# Editing an antibody Fv against a bacterial endonuclease/exonuclease/phosphatase family protein

Target sequence, possibly a single domain: MMVVNIHAVNFSLGVDVYSKQLLPIGDQIAHHSGPVIMAGDFNAWSRRRMNALYRFAREMSLRQVRFTDDQRRRAFGRPLDFVFYRGLNVSEASVLVTRASDHNPLLVEFSPGKPDK

Starting Fv: VH: EVQLQESGPSLVKPSQTLSLTCSVTGDSITRGERSWIRKFPGNKLEYMGYINRIGYTQYHPSLKSRISITRDTSKNQYYLQLNSVTTEDTATYYCARLDYPYWGQGTSVTVSS VL: DIVLTQSPATLSVTPGDSVSLSCRASQSVYDFLHWYQQKSHESPRLLIKYADERLSGIPSRFSGSGSGTDFTLSINSVETEDFGMYFCQQDYDDPDTFGGGTKLEIK

In silico complex, binder last:
Amino acid sequence: MMVVNIHAVNFSLGVDVYSKQLLPIGDQIAHHSGPVIMAGDFNAWSRRRMNALYRFAREMSLRQVRFTDDQRRRAFGRPLDFVFYRGLNVSEASVLVTRASDHNPLLVEFSPGKPDK
Amino acid sequence: EVQLQESGPSLVKPSQTLSLTCSVTGDSITRGERSWIRKFPGNKLEYMGYINRIGYTQYHPSLKSRISITRDTSKNQYYLQLNSVTTEDTATYYCARLDYPYWGQGTSVTVSS
Amino acid sequence: DIVLTQSPATLSVTPGDSVSLSCRASQSVYDFLHWYQQKSHESPRLLIKYADERLSGIPSRFSGSGSGTDFTLSINSVETEDFGMYFCQQDYDDPDTFGGGTKLEIK
Repeated sequence: MMVVNIHAVNFSLGVDVYSKQLLPIGDQIAHHSGPVIMAGDFNAWSRRRMNALYRFAREMSLRQVRFTDDQRRRAFGRPLDFVFYRGLNVSEASVLVTRASDHNPLLVEFSPGKPDK
Repeated sequence: EVQLQESGPSLVKPSQTLSLTCSVTGDSITRGERSWIRKFPGNKLEYMGYINRIGYTQYHPSLKSRISITRDTSKNQYYLQLNSVTTEDTATYYCARLDYPYWGQGTSVTVSS
Repeated sequence: DIVLTQSPATLSVTPGDSVSLSCRASQSVYDFLHWYQQKSHESPRLLIKYADERLSGIPSRFSGSGSGTDFTLSINSVETEDFGMYFCQQDYDDPDTFGGGTKLEIK
């Protein structure tokens, strides 16, 4: 199982800088045959950043964890923190509301899944 | 100039397997996601599934038990196989790359005795 | 699955009329909503991507608006070549889905 922890650049003059952070990770994920978790603060606060992130995830066959009561920290209406996964089943997902940080913690429970290939 | 062309039978009997080929020129099939979409009589579109750049597939949940999308990078072709067809599978089938985009011309397939 | 509901199902107009076509998503798709035109015996043609970005070569009488769950395709002064089917499509979450379509026909 591969686990990737991401803190994407908060500010850049263009989406090209944002997207370049994902390239080295993409090569590692593309060649990994087991389960993958990719999580962190992706700073996807703009249309162009969110599009780049979602296209990257889809190219790597990563699905996003969906939160039914989604209290994730947002900027310009878009969530900043994400959990992406491949080769696992999501059994539980929640956002813990807190005043101790400007980002609410994400809790996700996975179970073993049948590989989808 | 990029072109996508569907090929395969126009008539398939119920319970048989539908097999279609998408032949691609002017673009490598490994550069982007390759999709199959169908249009039913009555003008309803269904996104059937895709094979992505790294070779992984995703299928519409209603088709997952009987669909297969594969590719041959040496021929620059990708394929649709739909098992156990019924008359409800009568449609025009399109291959496409949606993110650019490019669409094939479509091929009409009738499932009938 | 994200359900896209298009309305009206059929829209009968005279050339020169201005029209609006609606697409509503069952949950937010942010800007991941695209508009296609399909004329008889043709493949679908992408008009608008990401809610409001008109593709090169698409006439300026076509425009898109909305975000989240409510989206509109507007055609200012319909021309005879515009009659056909119009579909919205989302690719925010798997599976990708199409709306049921709006038929634009001559009155």

The site spanned helices and loops rich in arginine. The heavy chain met target residues R58, E59, S61 and R86, while the light chain covered M50, N51 and Y54 and reached R47, R58, R66 and R78.

Binder residues carry the prefix H: (heavy) or L: (light), and target residues have none. Numbering is sequential along each chain. All structures and changes in binding were computed, with nothing measured. Each variant was made from the incumbent, the best design so far, and compared with it.

## L:D31S

L:D31S, in CDR-L1, left predicted affinity about the same. The aspartate had formed salt bridges with R47 and R78. Serine lost both but still lay against R47, suggesting that this charge added little on balance. The edit was not kept.

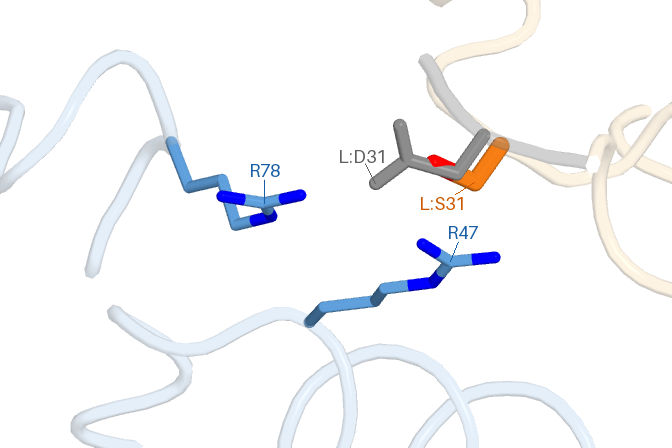
L:D31S beside R47 and R78, with the old side chain gray, the new one orange and target residues blue. The close-ups each come from a single predicted structure, whose polar contacts are dashed; only those that persist from model to model count as bonds in the text.

## H:E33S

With H:E33S, in CDR-H1, predicted affinity was far lower. Glutamate had rested against R58 and paired with its charge. Serine hydrogen-bonded to E59 instead, and L:D91 gained a backbone hydrogen bond to R58. These bonds apparently could not replace a long acidic side chain on that arginine.

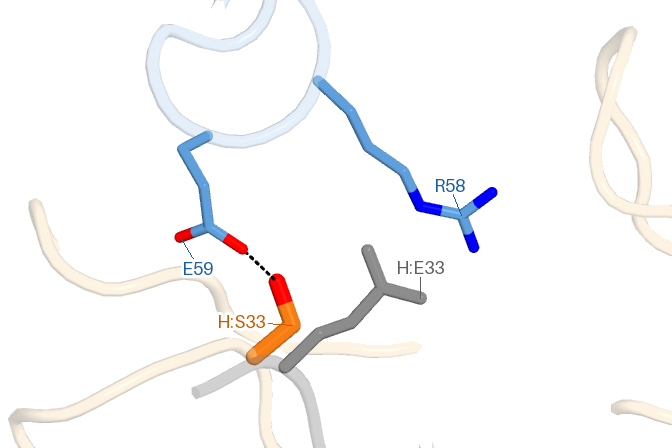
H:E33S with target residues R58 and E59.

## L:D91Q

The predicted effect of L:D91Q, in CDR-L3, was neutral. Both side chains only grazed R58, so there was probably little to lose. A backbone hydrogen bond appeared between H:I54 and K117, but the starting design remained the incumbent.

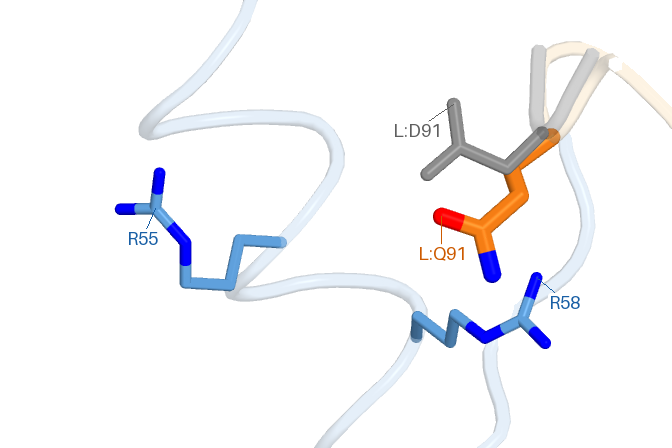
L:D91Q near target residues R55 and R58.

## H:N52D and L:F32D

Combining H:N52D in CDR-H2 with L:F32D in CDR-L1 made the Fv far less likely to bind, by the model. The asparagine had hydrogen-bonded to S61 and the backbone of R58 and E59, and the phenylalanine had covered M50, N51 and Y54. The variant could not be placed reliably, so its contacts were unknown. Aspartate lacks both the amide's donor group and the ring's nonpolar surface, and either loss could have mattered.

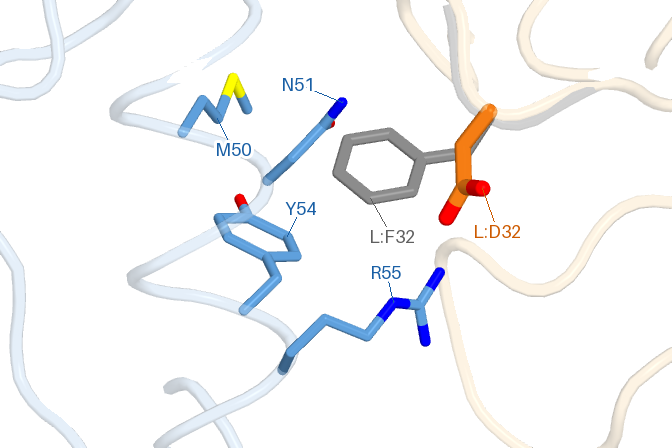
L:F32D, laid onto the earlier design's pose, with target residues M50, N51, Y54 and R55.

## L:E53D

L:E53D, in CDR-L2, made no clear difference to predicted affinity and was set aside. The shorter acid gave up a salt bridge and scarcely reached R47. That arginine also had L:D52 as a partner, which may have made the loss tolerable.

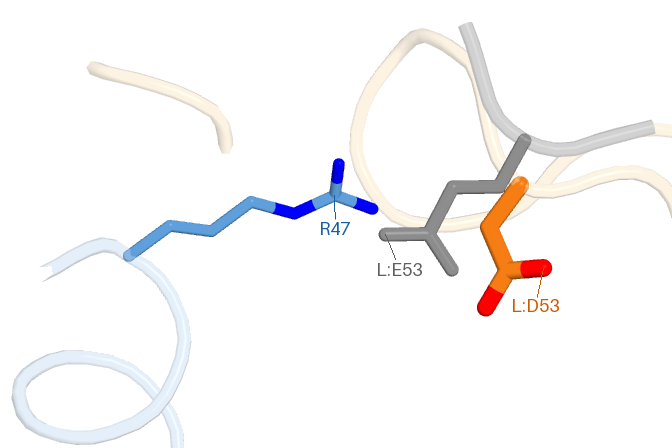
L:E53D beside target residue R47.

## H:N52T

H:N52T raised predicted affinity and became the incumbent. Threonine lost the hydrogen bonds to the backbone of R58 and E59, but kept the one to S61 and also packed against that serine. Elsewhere, L:Y92 gained a backbone hydrogen bond to Q64. A compact side chain offering both a hydroxyl and a methyl group may have fitted this loop better.

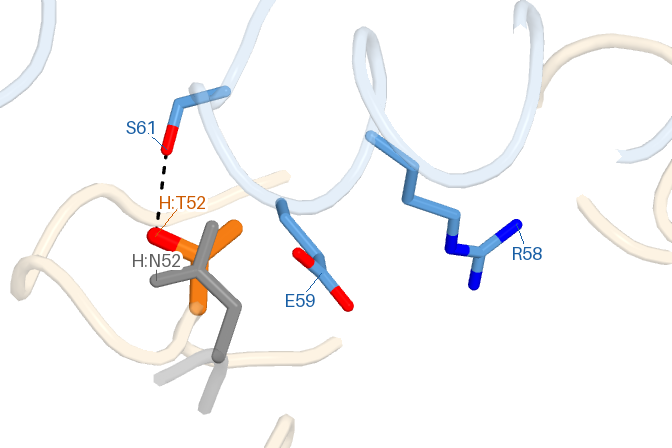
H:N52T with target residues R58, E59 and S61.

## H:D99E and L:F32Y

H:D99E in CDR-H3, together with L:F32Y, had a strongly negative predicted effect. H:D99 had only brushed R55, and glutamate found no stable partner. Tyrosine kept the ring's contacts and added a hydrogen bond to the N51 backbone. Nearby, L:D31 gained a salt bridge to R47, but L:Y30 came away from R78 and L:Y50 lost a backbone hydrogen bond to R47. The hydroxyl may have disturbed its neighbours, though neither edit was tested alone.

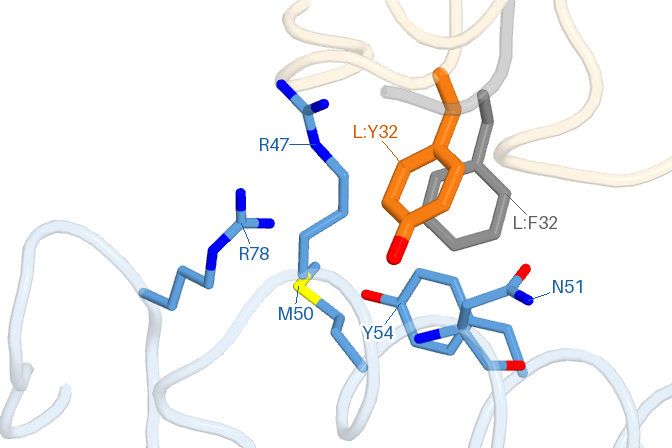
L:F32Y among target residues R47, M50, N51, Y54 and R78.

## L:F32L

Predicted affinity held roughly level with L:F32L, which was not adopted. Leucine retained the contact with Y54 while losing those with M50 and N51. Nonpolar packing against Y54 thus seemed sufficient here, even without an aromatic ring.

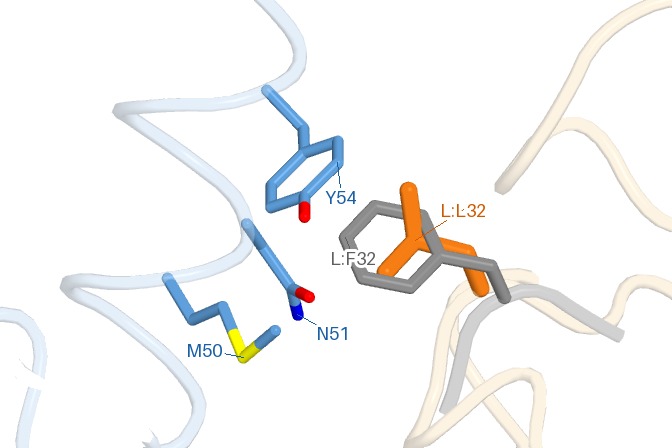
L:F32L with target residues M50, N51 and Y54.

## H:Y56W and L:D94H

H:Y56W in CDR-H2 and L:D94H in CDR-L3 together made the Fv more likely to bind, by the model. Tryptophan kept the packing against S61 and R86 and extended it to S33. Histidine lay against R63, where aspartate had made a salt bridge. Broader ring surfaces may have helped at either site, but the gain could not be assigned to one edit. Both entered the incumbent alongside H:N52T.

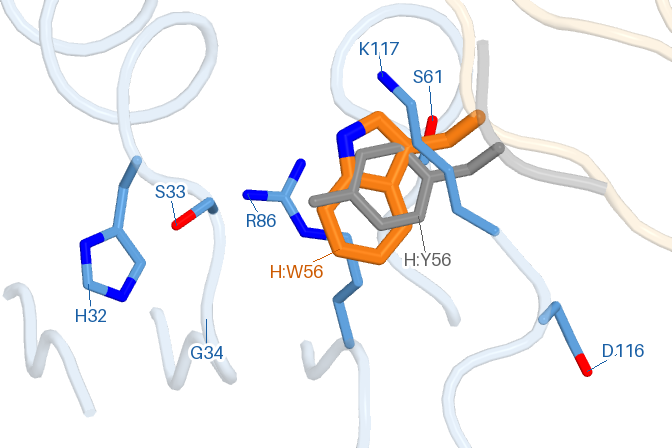
H:Y56W with nearby target residues, including S33, S61 and R86.

## H:W56F

H:W56F had little predicted effect. The smaller ring lost S33 but stayed against S61 and R86, suggesting that the S33 contact was dispensable. The incumbent kept tryptophan.

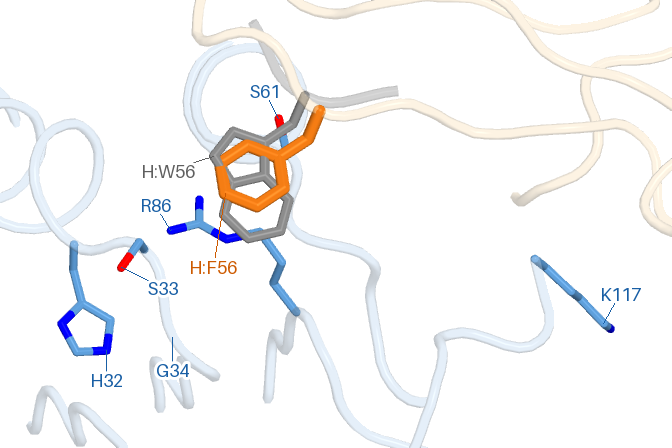
H:W56F with target residues including S33, S61 and R86.

## H:G55Q

After H:G55Q, in CDR-H2, predicted affinity was essentially unchanged. Glycine had been in marginal contact with K117, and glutamine made no lasting contact, while neighbouring H:W56 exchanged S33 for G34. The added side chain seemed to contribute little and was not kept.

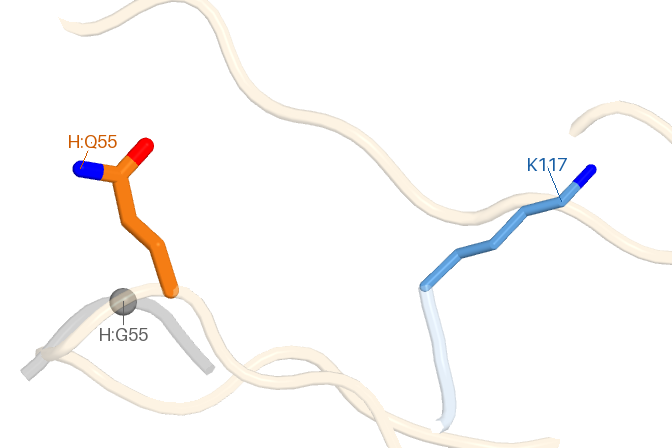
H:G55Q near target residue K117.

## H:Y50D and L:F32V

Predicted affinity fell sharply with H:Y50D, in CDR-H2, plus L:F32V. Aspartate replaced the tyrosine's packing against R58 with a salt bridge, and framework residue H:Y47 lost its hydrogen bond to that arginine. Valine lost M50 and Y54 and hardly reached N51. New salt bridges from H:K64 to D116 and L:D31 to R47 did not compensate. Lost packing at either edited position was a plausible cause.

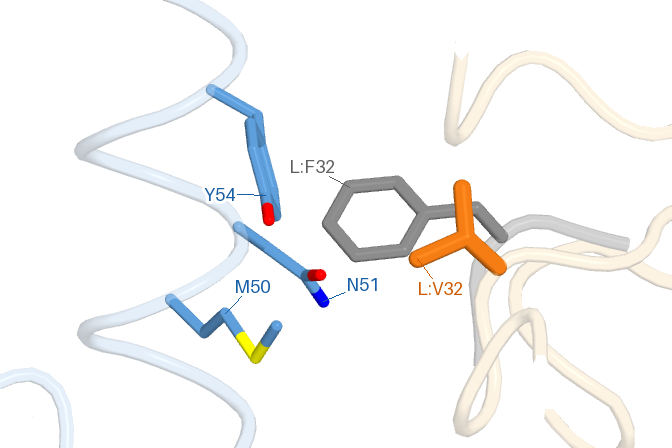
L:F32V with target residues M50, N51 and Y54.

## L:F32N

The predicted effect of L:F32N was negative. Asparagine only skimmed N51 and left M50 and Y54, while L:Y50 lost its backbone hydrogen bond to R47. Gains elsewhere, linking H:T52 to the E59 backbone, H:Q58 to S61 and L:D31 to R47, fell short. Set beside the leucine variant, this pointed to a need for nonpolar bulk reaching Y54.

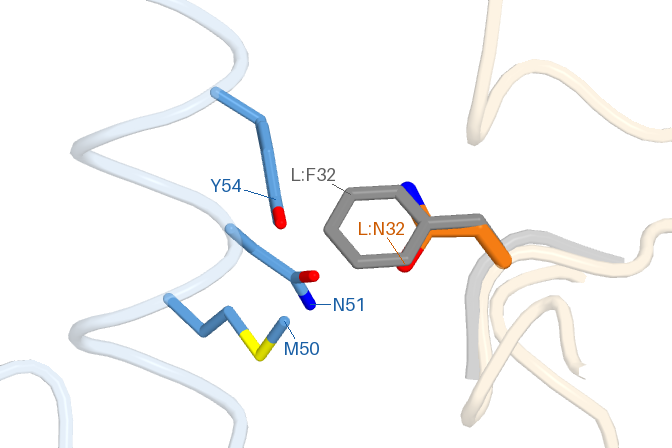
L:F32N beside target residues M50, N51 and Y54.

## H:T57F and L:D93E

Pairing H:T57F in CDR-H2 with L:D93E in CDR-L3 lowered predicted affinity. Neither residue at H:57 engaged the target consistently. Glutamate preserved the packing and salt bridge with R66 but lost aspartate's hydrogen bond to Q64. The longer acid may have fitted less well, or phenylalanine may have affected its own loop in ways the contacts did not show.

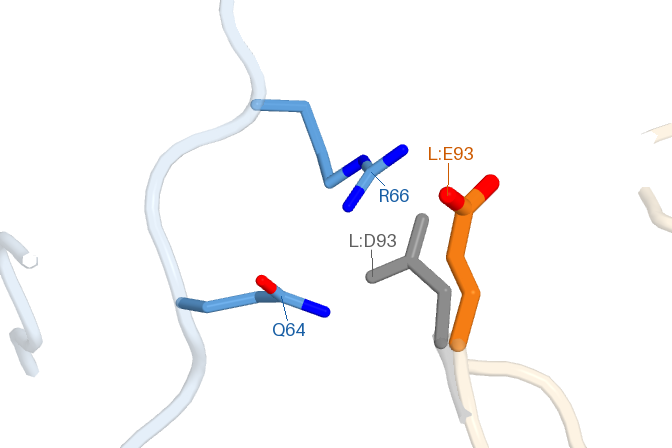
L:D93E with target residues Q64 and R66.

## H:E33P and L:D93I

The variant carrying H:E33P and L:D93I was much less likely to bind, by the model. Proline lay against E59 and gave up R58. Isoleucine still touched R66, without the salt bridge or the Q64 hydrogen bond. L:Y92 also left R66, and H:D99 came close to the like-charged E59, although H:Q58 gained a bond to S61 and H:K64 one to D116. Losing H:E33 could have explained much of the drop, given the serine result, but the edits were not separated.

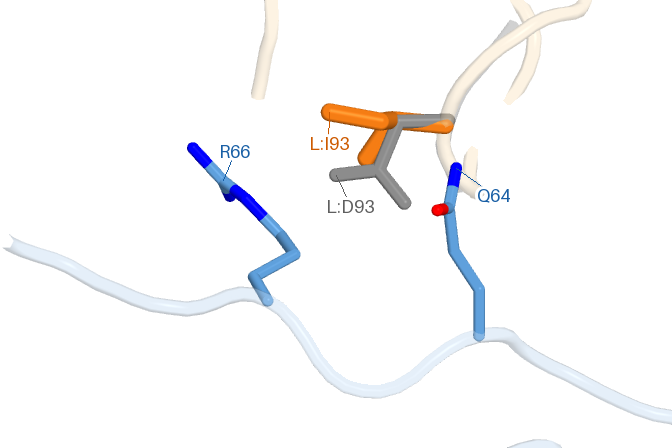
L:D93I beside target residues Q64 and R66.

## The final design

The best design carried H:N52T, H:Y56W and L:D94H. Its predicted affinity was far higher than that of the start, and its interface was modelled with confidence.

Final Fv: VH: EVQLQESGPSLVKPSQTLSLTCSVTGDSITRGERSWIRKFPGNKLEYMGYITRIGWTQYHPSLKSRISITRDTSKNQYYLQLNSVTTEDTATYYCARLDYPYWGQGTSVTVSS VL: DIVLTQSPATLSVTPGDSVSLSCRASQSVYDFLHWYQQKSHESPRLLIKYADERLSGIPSRFSGSGSGTDFTLSINSVETEDFGMYFCQQDYDHPDTFGGGTKLEIK

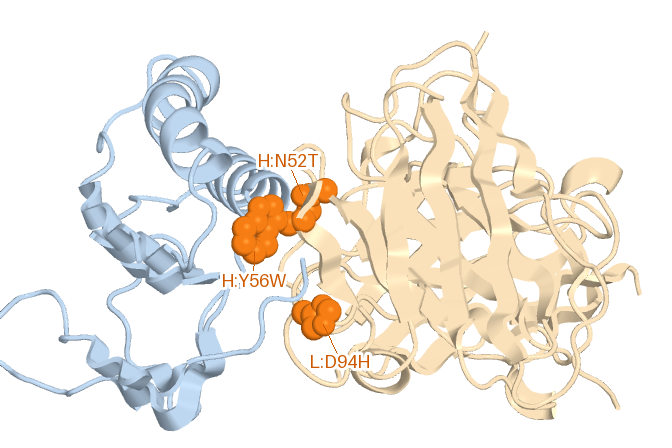
The final complex, with the target pale blue, the binder pale orange and side chains differing from the start as orange spheres.

## What this target wanted from a binder

The predictions favored surrounding R58 with both charge and packing. Glutamate at H:33 had the clearest support, accompanied by H:Y50, H:Y47 and L:D96, the last two never edited. Around S61 and R86, they favored threonine at H:52 and an aromatic ring at H:56, where tryptophan and phenylalanine were comparable. In the light chain, they favored phenylalanine or leucine at L:32 against Y54. Aspartate at L:93, facing Q64 and R66, and histidine at L:94, against R63, were supported only by paired edits.

The changes to avoid, by the model, were removing the H:33 acid and placing a small polar residue at L:32. Tyrosine or valine at L:32 and aspartate at H:50 or H:52 were suspect, though never isolated. Despite the site's many arginines, extra acids were no reliable route to higher predicted affinity, and the salt bridges from L:31 and L:53 could be given up one position at a time with little predicted cost.